# Substitutions in a minibinder against a Rummeliibacillus ubiquitin-like protein

The target is a ubiquitin-like domain-containing protein from Rummeliibacillus, possibly just one domain of it. The site consists of an exposed strand, a neighboring helix and the loops around them, plus the target's N-terminus.

Target sequence: MNHKRVTIDFMQSGGGNYDIAISQKMTVKQLLQSLAASLHTSIDLNSVIKLPLKQKTMMPEDRFMDYSISNGELLVVYSEQDKKGES

Starting binder, 94 residues: SEEELEEILEEALSFHPPVILRKDGKTYYIIYDEETKYIFVFERVGFEFILKSVADVSGGEGKEIPLEEVNEDHFPKSLKEFLEKAKKVREENQ

Structure prediction before any mutation:
Amino acid sequence: MNHKRVTIDFMQSGGGNYDIAISQKMTVKQLLQSLAASLHTSIDLNSVIKLPLKQKTMMPEDRFMDYSISNGELLVVYSEQDKKGES
Amino acid sequence: SEEELEEILEEALSFHPPVILRKDGKTYYIIYDEETKYIFVFERVGFEFILKSVADVSGGEGKEIPLEEVNEDHFPKSLKEFLEKAKKVREENQ
Repeated sequence: MNHKRVTIDFMQSGGGNYDIAISQKMTVKQLLQSLAASLHTSIDLNSVIKLPLKQKTMMPEDRFMDYSISNGELLVVYSEQDKKGES
Repeated sequence: SEEELEEILEEALSFHPPVILRKDGKTYYIIYDEETKYIFVFERVGFEFILKSVADVSGGEGKEIPLEEVNEDHFPKSLKEFLEKAKKVREENQ
């Protein structure tokens, strides 16, 4: 199993950021579901994750292994409300 | 050998890839099971995994199940197998 250390950032929804390790087999949706109750953050499970360092956007069913995530990657979470304000 | 023990634990979690969170000097393994819609949170201390919470997220927000009400039927088989392997690894390392 190949875990990557990343920072996940919820600042678009008013949340904080967190240093986590993720499995590259996970989807965006699985990651967000795992974090929802544990961080006491209301998370839209249809959120997308933007990778500003790679200039890419991951959809809920996308797996991290398909995006060549590096240690130190920044994951910026955009909820459905944020998607309407940013395309 | 510590690397070998870590590899064994990682393989045991292959069906339930954890999110690993470091907070306040502690390490937590957060495991979501899609079948049950339960989130299991363990604190990891060495090779010991201490169950800290179980939450039912089928309703979206998560409703914590009191730990005294948690039993074997709440755990998927693959997670039980992980916990047994972790216990065995810990015993071999004592």

All structures and outcomes here are computed, so treat them as plausible predictions that no experiment has checked.

Initially, the binder's first strand lies along the target strand, with binder Ile20 pairing through its backbone with target Ala21. Binder Ile30, Tyr32 and Ile39 rest on the target helix. Each mutant is built on and compared with the baseline, meaning the best design so far.

## 1. V19P, I39F, V57L and E61D

This mutant ranks far lower than the starting design, and no reliable binding pose emerges. Binder Val19 normally sits among target Ile20, Met26, Leu31 and Ser34. Proline lacks a backbone NH and fits strands poorly, making it a suspect, though the other substitutions could share the blame.

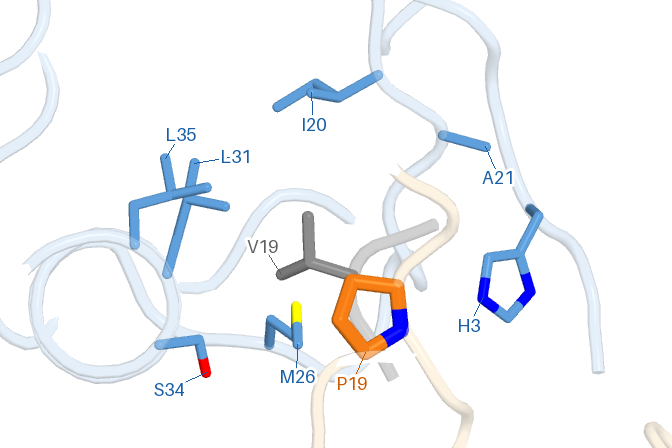
V19P laid onto the earlier pose, with the old side chain gray, the new one orange, and target residues including Ile20, Met26 and Leu31 blue. These views use one predicted model apiece and draw its polar contacts as dashes; the text goes by what most predictions agree on, which may be fewer bonds.

## 2. V19E, I20Q, I30Q and E61F

The calculation strongly disfavors this combination and cannot place it with confidence. The binder's Val19, Ile20 and Ile30 all supply nonpolar packing in the baseline, the last against target Ser34 and Ser38. Making them polar or charged probably raises the cost of shedding water at the interface.

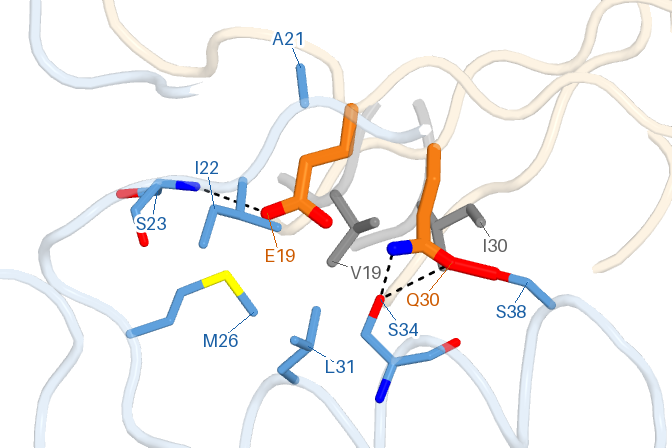
V19E and I30Q beside target Met26, Leu31, Ser34 and Ser38.

## 3. E34R

E34R underperforms in silico. Binder Glu34 hydrogen bonds from a loop to target Gln30, whereas the arginine mutant has no dependable pose. The longer, positive side chain may suit this spot less well, but there are no new contacts to test that idea against.

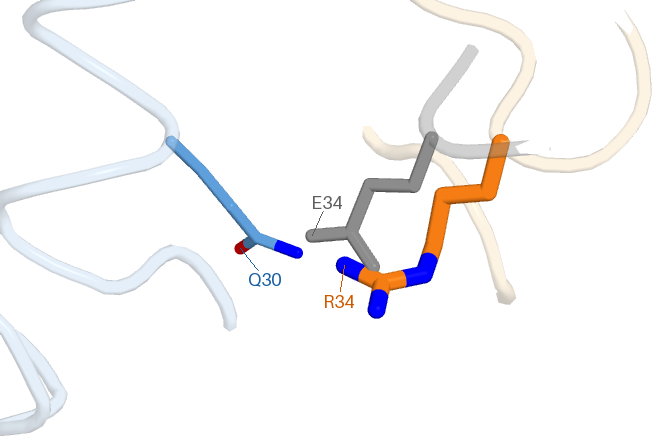
E34R next to target Gln30.

## 4. V19F, E34I, V41F and A55V

Together these rank far below the baseline, with the pose left uncertain. Isoleucine cannot reproduce binder Glu34's side-chain hydrogen bond. The other substitutions add bulk at well-packed binder Val19 and at Val41 and Ala55, which graze target Ser38 and Ala37 respectively. Crowding and the lost bond may both contribute.

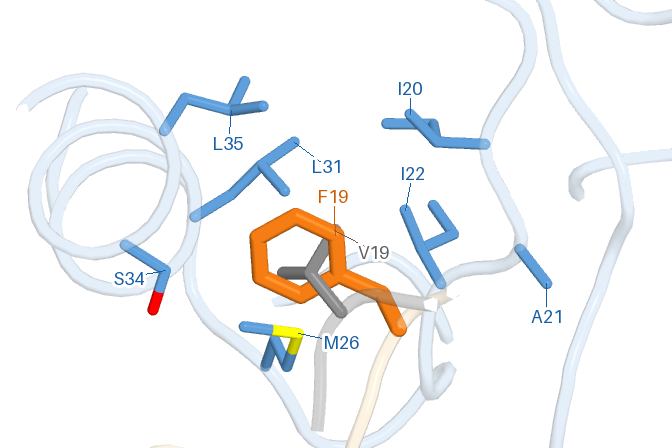
V19F among target Ile20, Ile22, Met26, Leu31 and Leu35.

## 5. V19Y and I20M

This pair is heavily disfavored by the calculation and yields no convincing complex. Tyrosine brings a large ring and a hydroxyl to the mostly nonpolar patch around binder Val19. Methionine replaces the strand-favoring binder Ile20, which lies against target His3 and Ala21. Either could unsettle the strand, and the starting design remains the baseline.

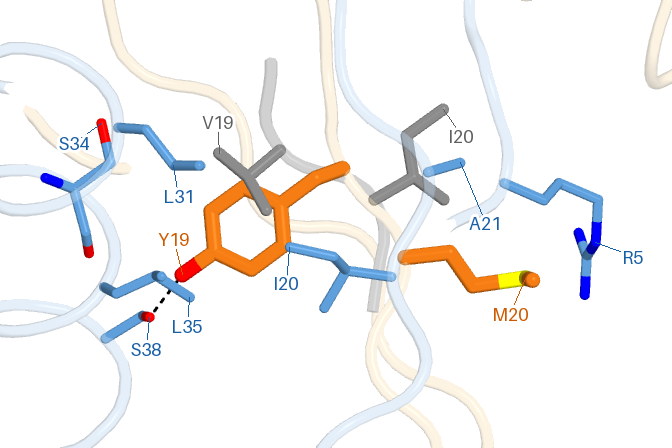
V19Y and I20M with target Arg5, Ile20, Ala21 and Leu31.

## 6. P18S

P18S outperforms the starting design in silico by a wide margin and becomes the baseline. Binder Pro18, at the start of the first strand, touches target His3 and hydrogen bonds to it through the backbone. Serine also bonds to His3 and adds a backbone-to-backbone hydrogen bond with target Ser23.

The likely explanation is that removing proline frees a backbone NH and extends the pairing between strands. Packing also spreads: binder Val19 reaches target Ile22, and binder Lys23 meets target Tyr18 and Leu39.

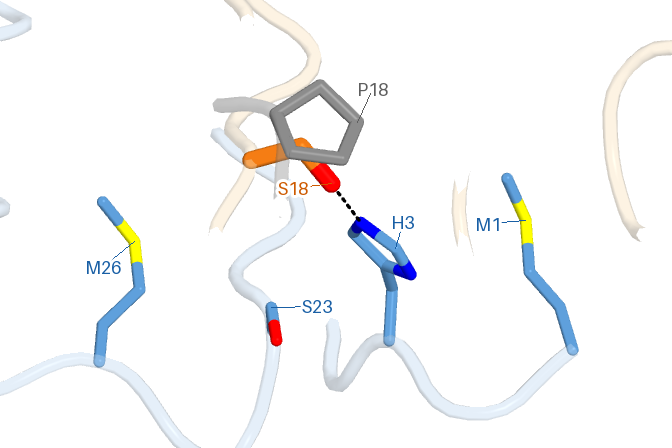
P18S near target Met1, His3, Ser23 and Met26.

## 7. I39V

I39V ranks about level with the baseline and is not kept. On the binder's third strand, the shorter valine still covers target Ser34 and Ala37 but lets go of Gln33, which gains a hydrogen bond from the backbone of binder Val57. A slightly smaller nonpolar group seems sufficient here.

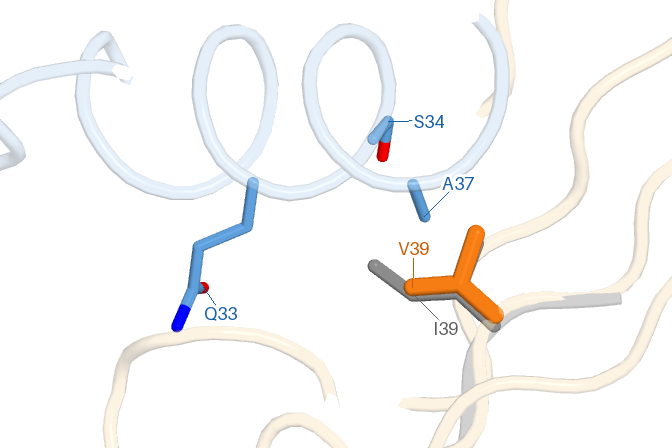
I39V facing target Gln33, Ser34 and Ala37.

## 8. E64D

The calculation is essentially indifferent to E64D, so the baseline stands. Both acids only brush target His40 from this binder loop. Shortening the side chain preserves the charge and has little contact to disturb.

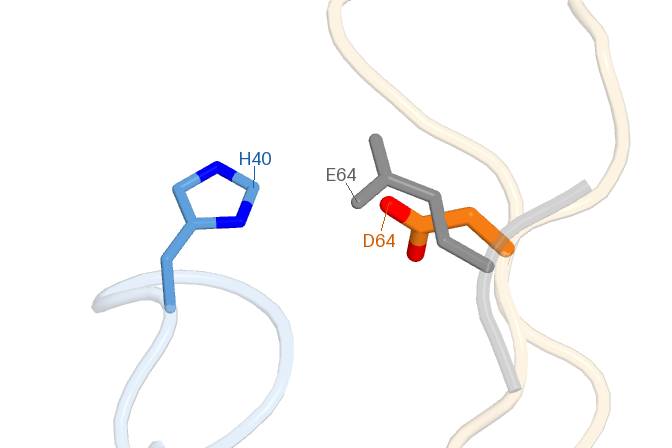
E64D alongside target His40.

## 9. E10P and E34N

This pair leaves the ranking about where it was and is dropped. Proline in the binder's first helix touches target Met1 as glutamate does, and binder Asn34 keeps the hydrogen bond to target Gln30, suggesting that bond needs no negative charge. A backbone bond also appears between binder Arg22 and target Asp19, without a net gain.

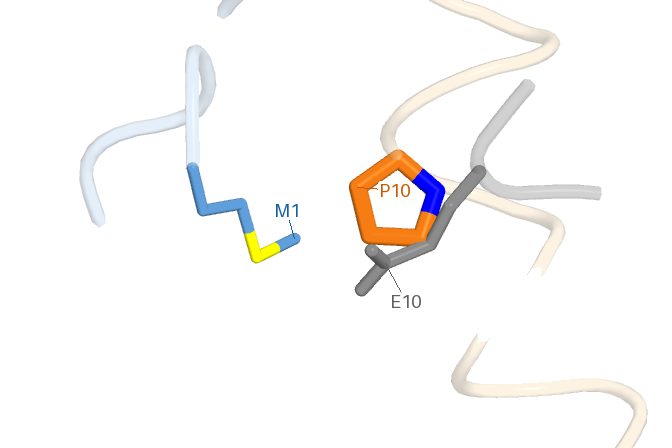
E10P beside target Met1.

## 10. P17H

P17H roughly ties with the baseline, and proline stays. In the loop before the binder's first strand, Pro17 leans on target Met26 and Gln30. Histidine keeps Met26 but trades Gln30 for packing against target Lys25 and a hydrogen bond to its backbone, apparently an even exchange.

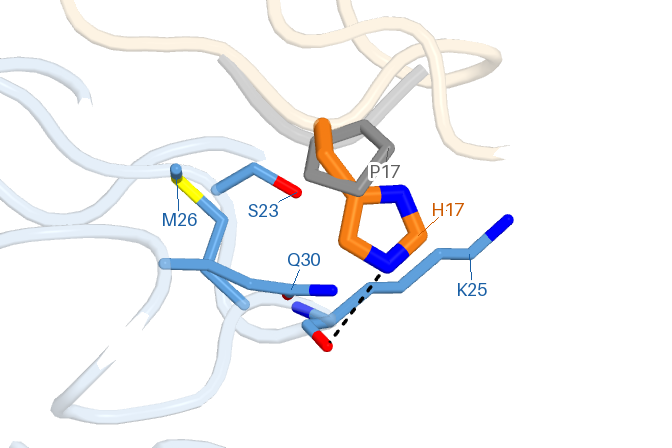
P17H with target Ser23, Lys25, Met26 and Gln30.

## 11. S18H and V41F

These substitutions are neither favored nor disfavored, and are not carried forward. Binder His18 retains the hydrogen bonds to target His3 and Ser23 and adds packing against both, while binder Phe41 meets target Ser38 as valine does. Binder Ile20 gains contact with target His3, but binder Val19 and Lys23 lose target Leu31 and Leu39 respectively. Strand pairing at binder position 18 evidently does not require serine.

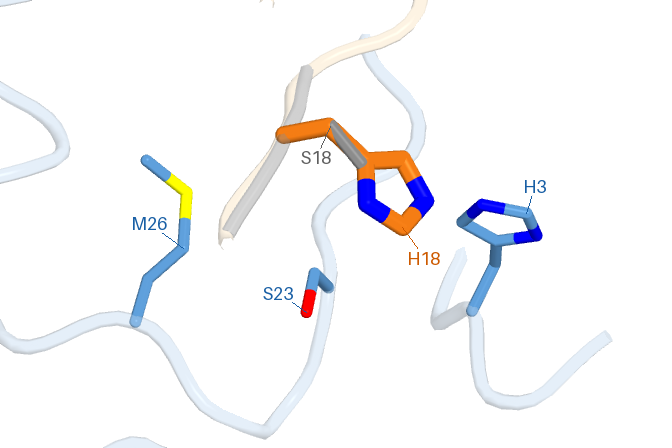
S18H near target His3, Ser23 and Met26.

## 12. V19T, L21F, A55L and V57D

This mutant underperforms severely in silico and has no trustworthy pose. Threonine puts a hydroxyl where binder Val19 contacts target Ile20, Ile22, Met26 and Leu31. Phenylalanine reshapes binder Leu21, which fits against target Tyr18, Ile20 and Leu39. With added bulk near target Ala37 and a new charge near Gln33 as well, the cause cannot be isolated.

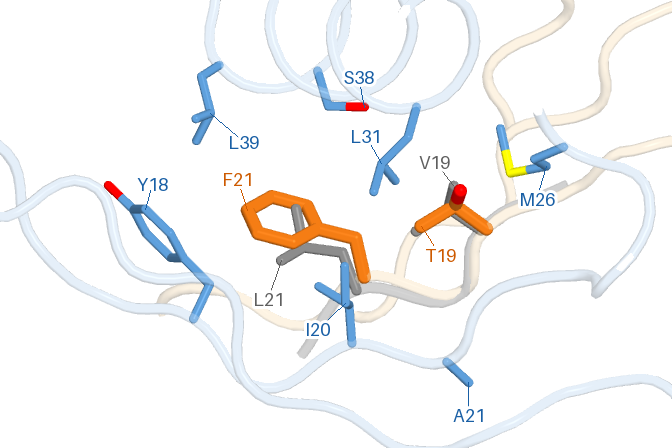
V19T and L21F amid target Tyr18, Ile20, Met26, Leu31 and Leu39.

## 13. R22H and E72S

The pair ranks higher and becomes the baseline. Binder Arg22 only skims target Asp19, whereas His22 pairs with it backbone to backbone, and binder Ile20 picks up target His3. Binder position 72, in a loop, has no persistent target contact either way.

Longer strand pairing may help. However, the same bond appears with arginine in mutant 9 without a gain, so the contacts explain this result only partly.

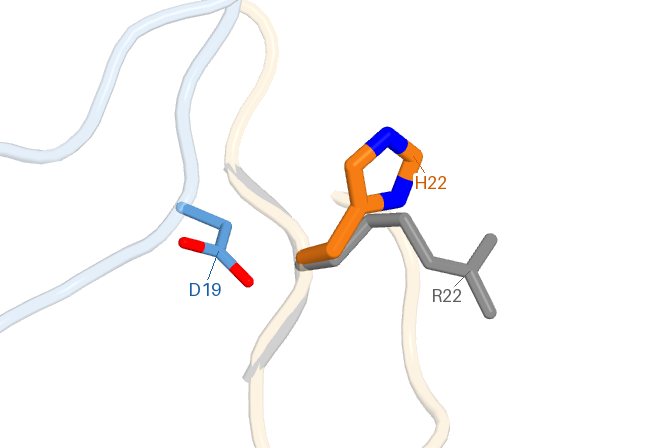
R22H opposite target Asp19.

## 14. A12L, F15S, H22R and V41T

The calculation favors this set, and it is carried forward. Binder position 22 returns to arginine and keeps its backbone bond to target Asp19, so histidine is unnecessary for it. Binder Thr41 sits against target Ser38 much as valine does. In the binder's first helix, Leu12 and Ser15 make no lasting target contact, and Phe15's light touch on target Lys25 is gone.

Elsewhere, binder Glu64 gains a hydrogen bond to target His40, while binder Pro17 loses contact with target Lys25. The benefit could be indirect, and no single substitution can claim it.

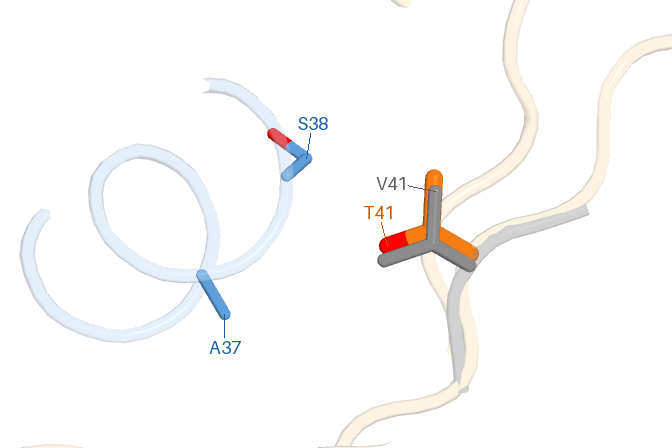
V41T beside target Ala37 and Ser38.

## 15. L13S, S14Y, I30L and E64G

This combination ranks lower and is discarded. It does add contacts: binder Ser13 and Tyr14 engage target Asn2, binder Leu30 extends to target Leu35, and binder Thr41 swaps packing for a hydrogen bond to target Ser38.

Against that, binder Gly64 has no side chain to bond with target His40, binder Arg22 loses its pairing with target Asp19, and binder Ile39 leaves target Ala37. These losses may outweigh the additions.

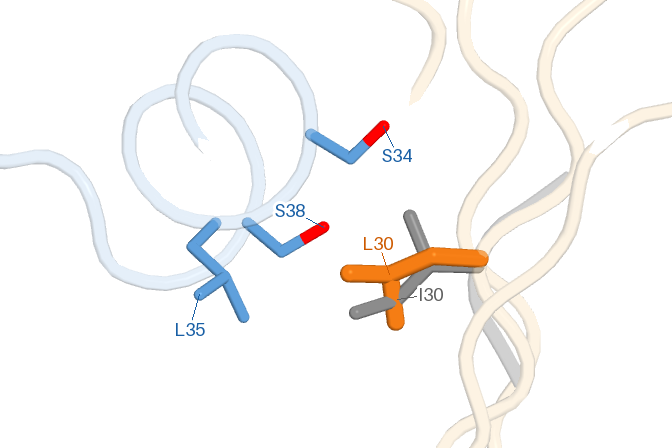
I30L facing target Ser34, Leu35 and Ser38.

## 16. V19F

On its own, V19F is disfavored by the calculation. The ring keeps valine's contacts with target Ile20, Ile22 and Met26 and also reaches Leu31, Ser34 and Leu35, but binder Leu21 loses target Leu39. The larger group may prop the binder strand away from the target helix, so touching more residues need not mean a better fit.

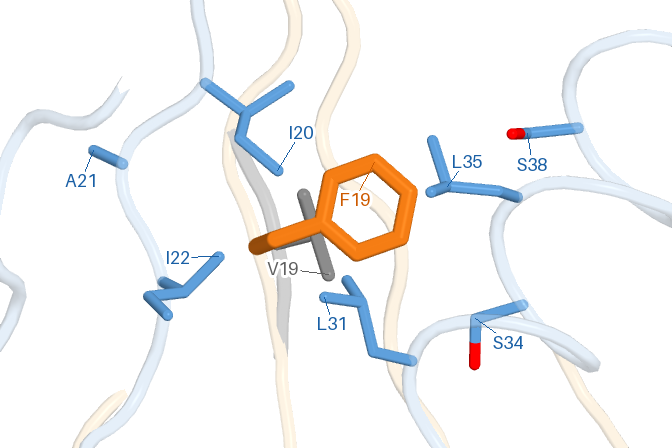
V19F surrounded by target Ile20, Ile22, Leu31, Ser34 and Leu35.

## 17. L21F and I39T

This mutant falls far below the baseline in rank. Binder Phe21 exchanges target Tyr18 for Ser38, and binder Thr39 only grazes the target helix that isoleucine covers. Binder Lys23 also loses target Tyr18, binder Pro17 loses target Gln30, and the backbone bond to target Asp19 disappears. A ring at one position and a smaller, polar group at the other seem jointly to loosen the interface.

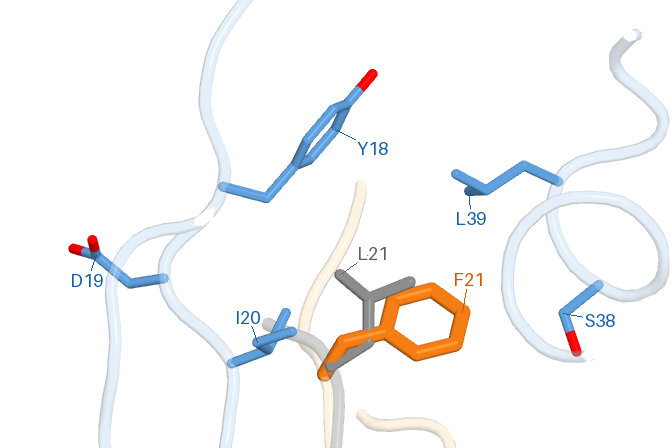
L21F with target Tyr18, Asp19, Ile20, Ser38 and Leu39.

## 18. E10Q and S18M

These two underperform the baseline in silico. Binder Gln10 gives up the contact with target Met1. Binder Met18 keeps backbone bonds to target His3 and Ser23 but lacks serine's side-chain bond to His3, and binder Pro17 shifts from target Gln30 to Lys25. The missing polar group is a plausible cause, though E10Q may contribute.

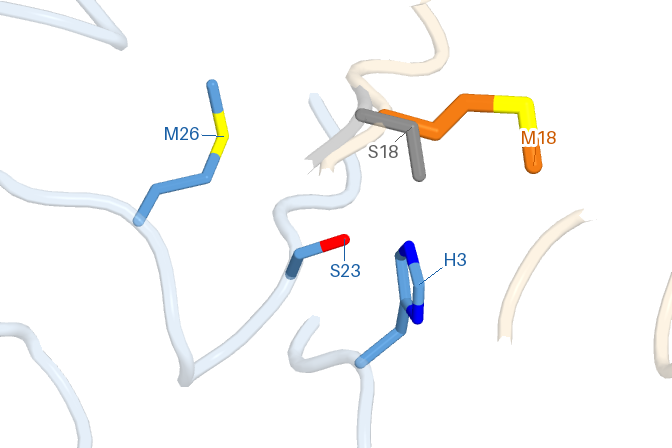
S18M next to target His3, Ser23 and Met26.

## 19. L13H

L13H ranks lower, leaving the baseline in place. Binder Leu13, in the first helix, hardly reaches target His3, while histidine settles against it. That added contact does not explain the decline; perhaps leucine better supports the binder's own fold.

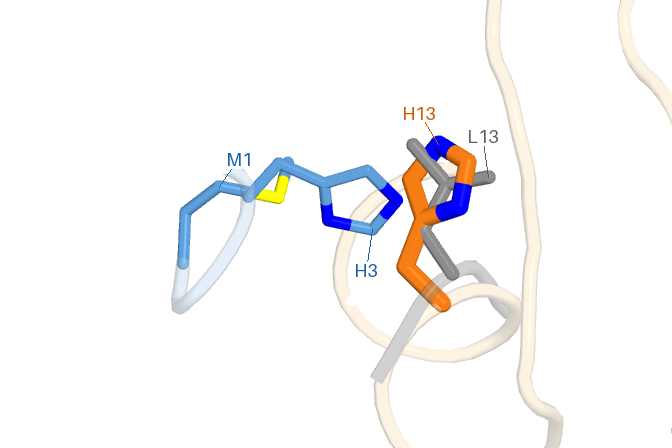
L13H near target Met1 and His3.

## The resulting design and what the predictions favor

Mutant 14 is the best overall, ranking far above the start with a confidently predicted interface. It carries A12L, F15S, P18S, V41T and E72S.

Final sequence: SEEELEEILEELLSSHPSVILRKDGKTYYIIYDEETKYIFTFERVGFEFILKSVADVSGGEGKEIPLEEVNSDHFPKSLKEFLEKAKKVREENQ

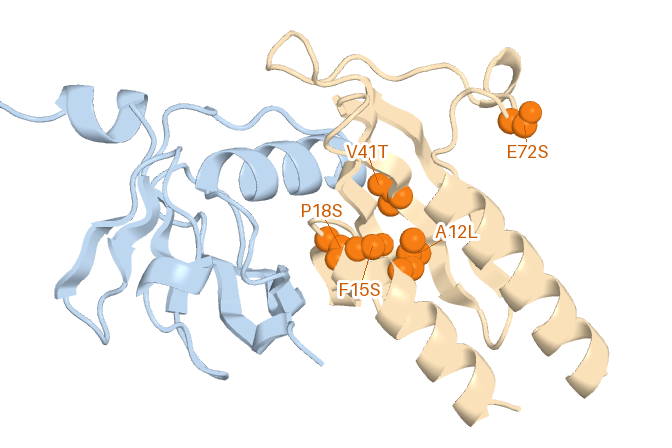
The final complex, with the target pale blue, the binder pale orange and side chains that differ from the start as orange spheres.

Above all, the predictions favor a binder strand that pairs along the target's exposed strand, joining binder positions 18, 20 and 22 to target Ser23, Ala21 and Asp19. Binder position 18 does best with a free backbone NH and a side chain that can hydrogen bond to target His3, such as serine or histidine.

Beside that pairing, they favor moderately sized aliphatic groups: binder Val19 and Leu21 on the nonpolar patch between target strand and helix, and binder Ile30 with isoleucine or valine at 39 on the helix. Binder position 41 is more permissive. At the rim, the preferred design has hydrogen-bonding side chains at binder positions 34 and 64 for target Gln30 and His40.

On the binder, the predictions argue against proline at 18, phenylalanine at 19, arginine at 34 and histidine at 13. Evidence from combined substitutions, which is less direct, also discourages polar residues or proline at 19, phenylalanine at 21 and threonine at 39.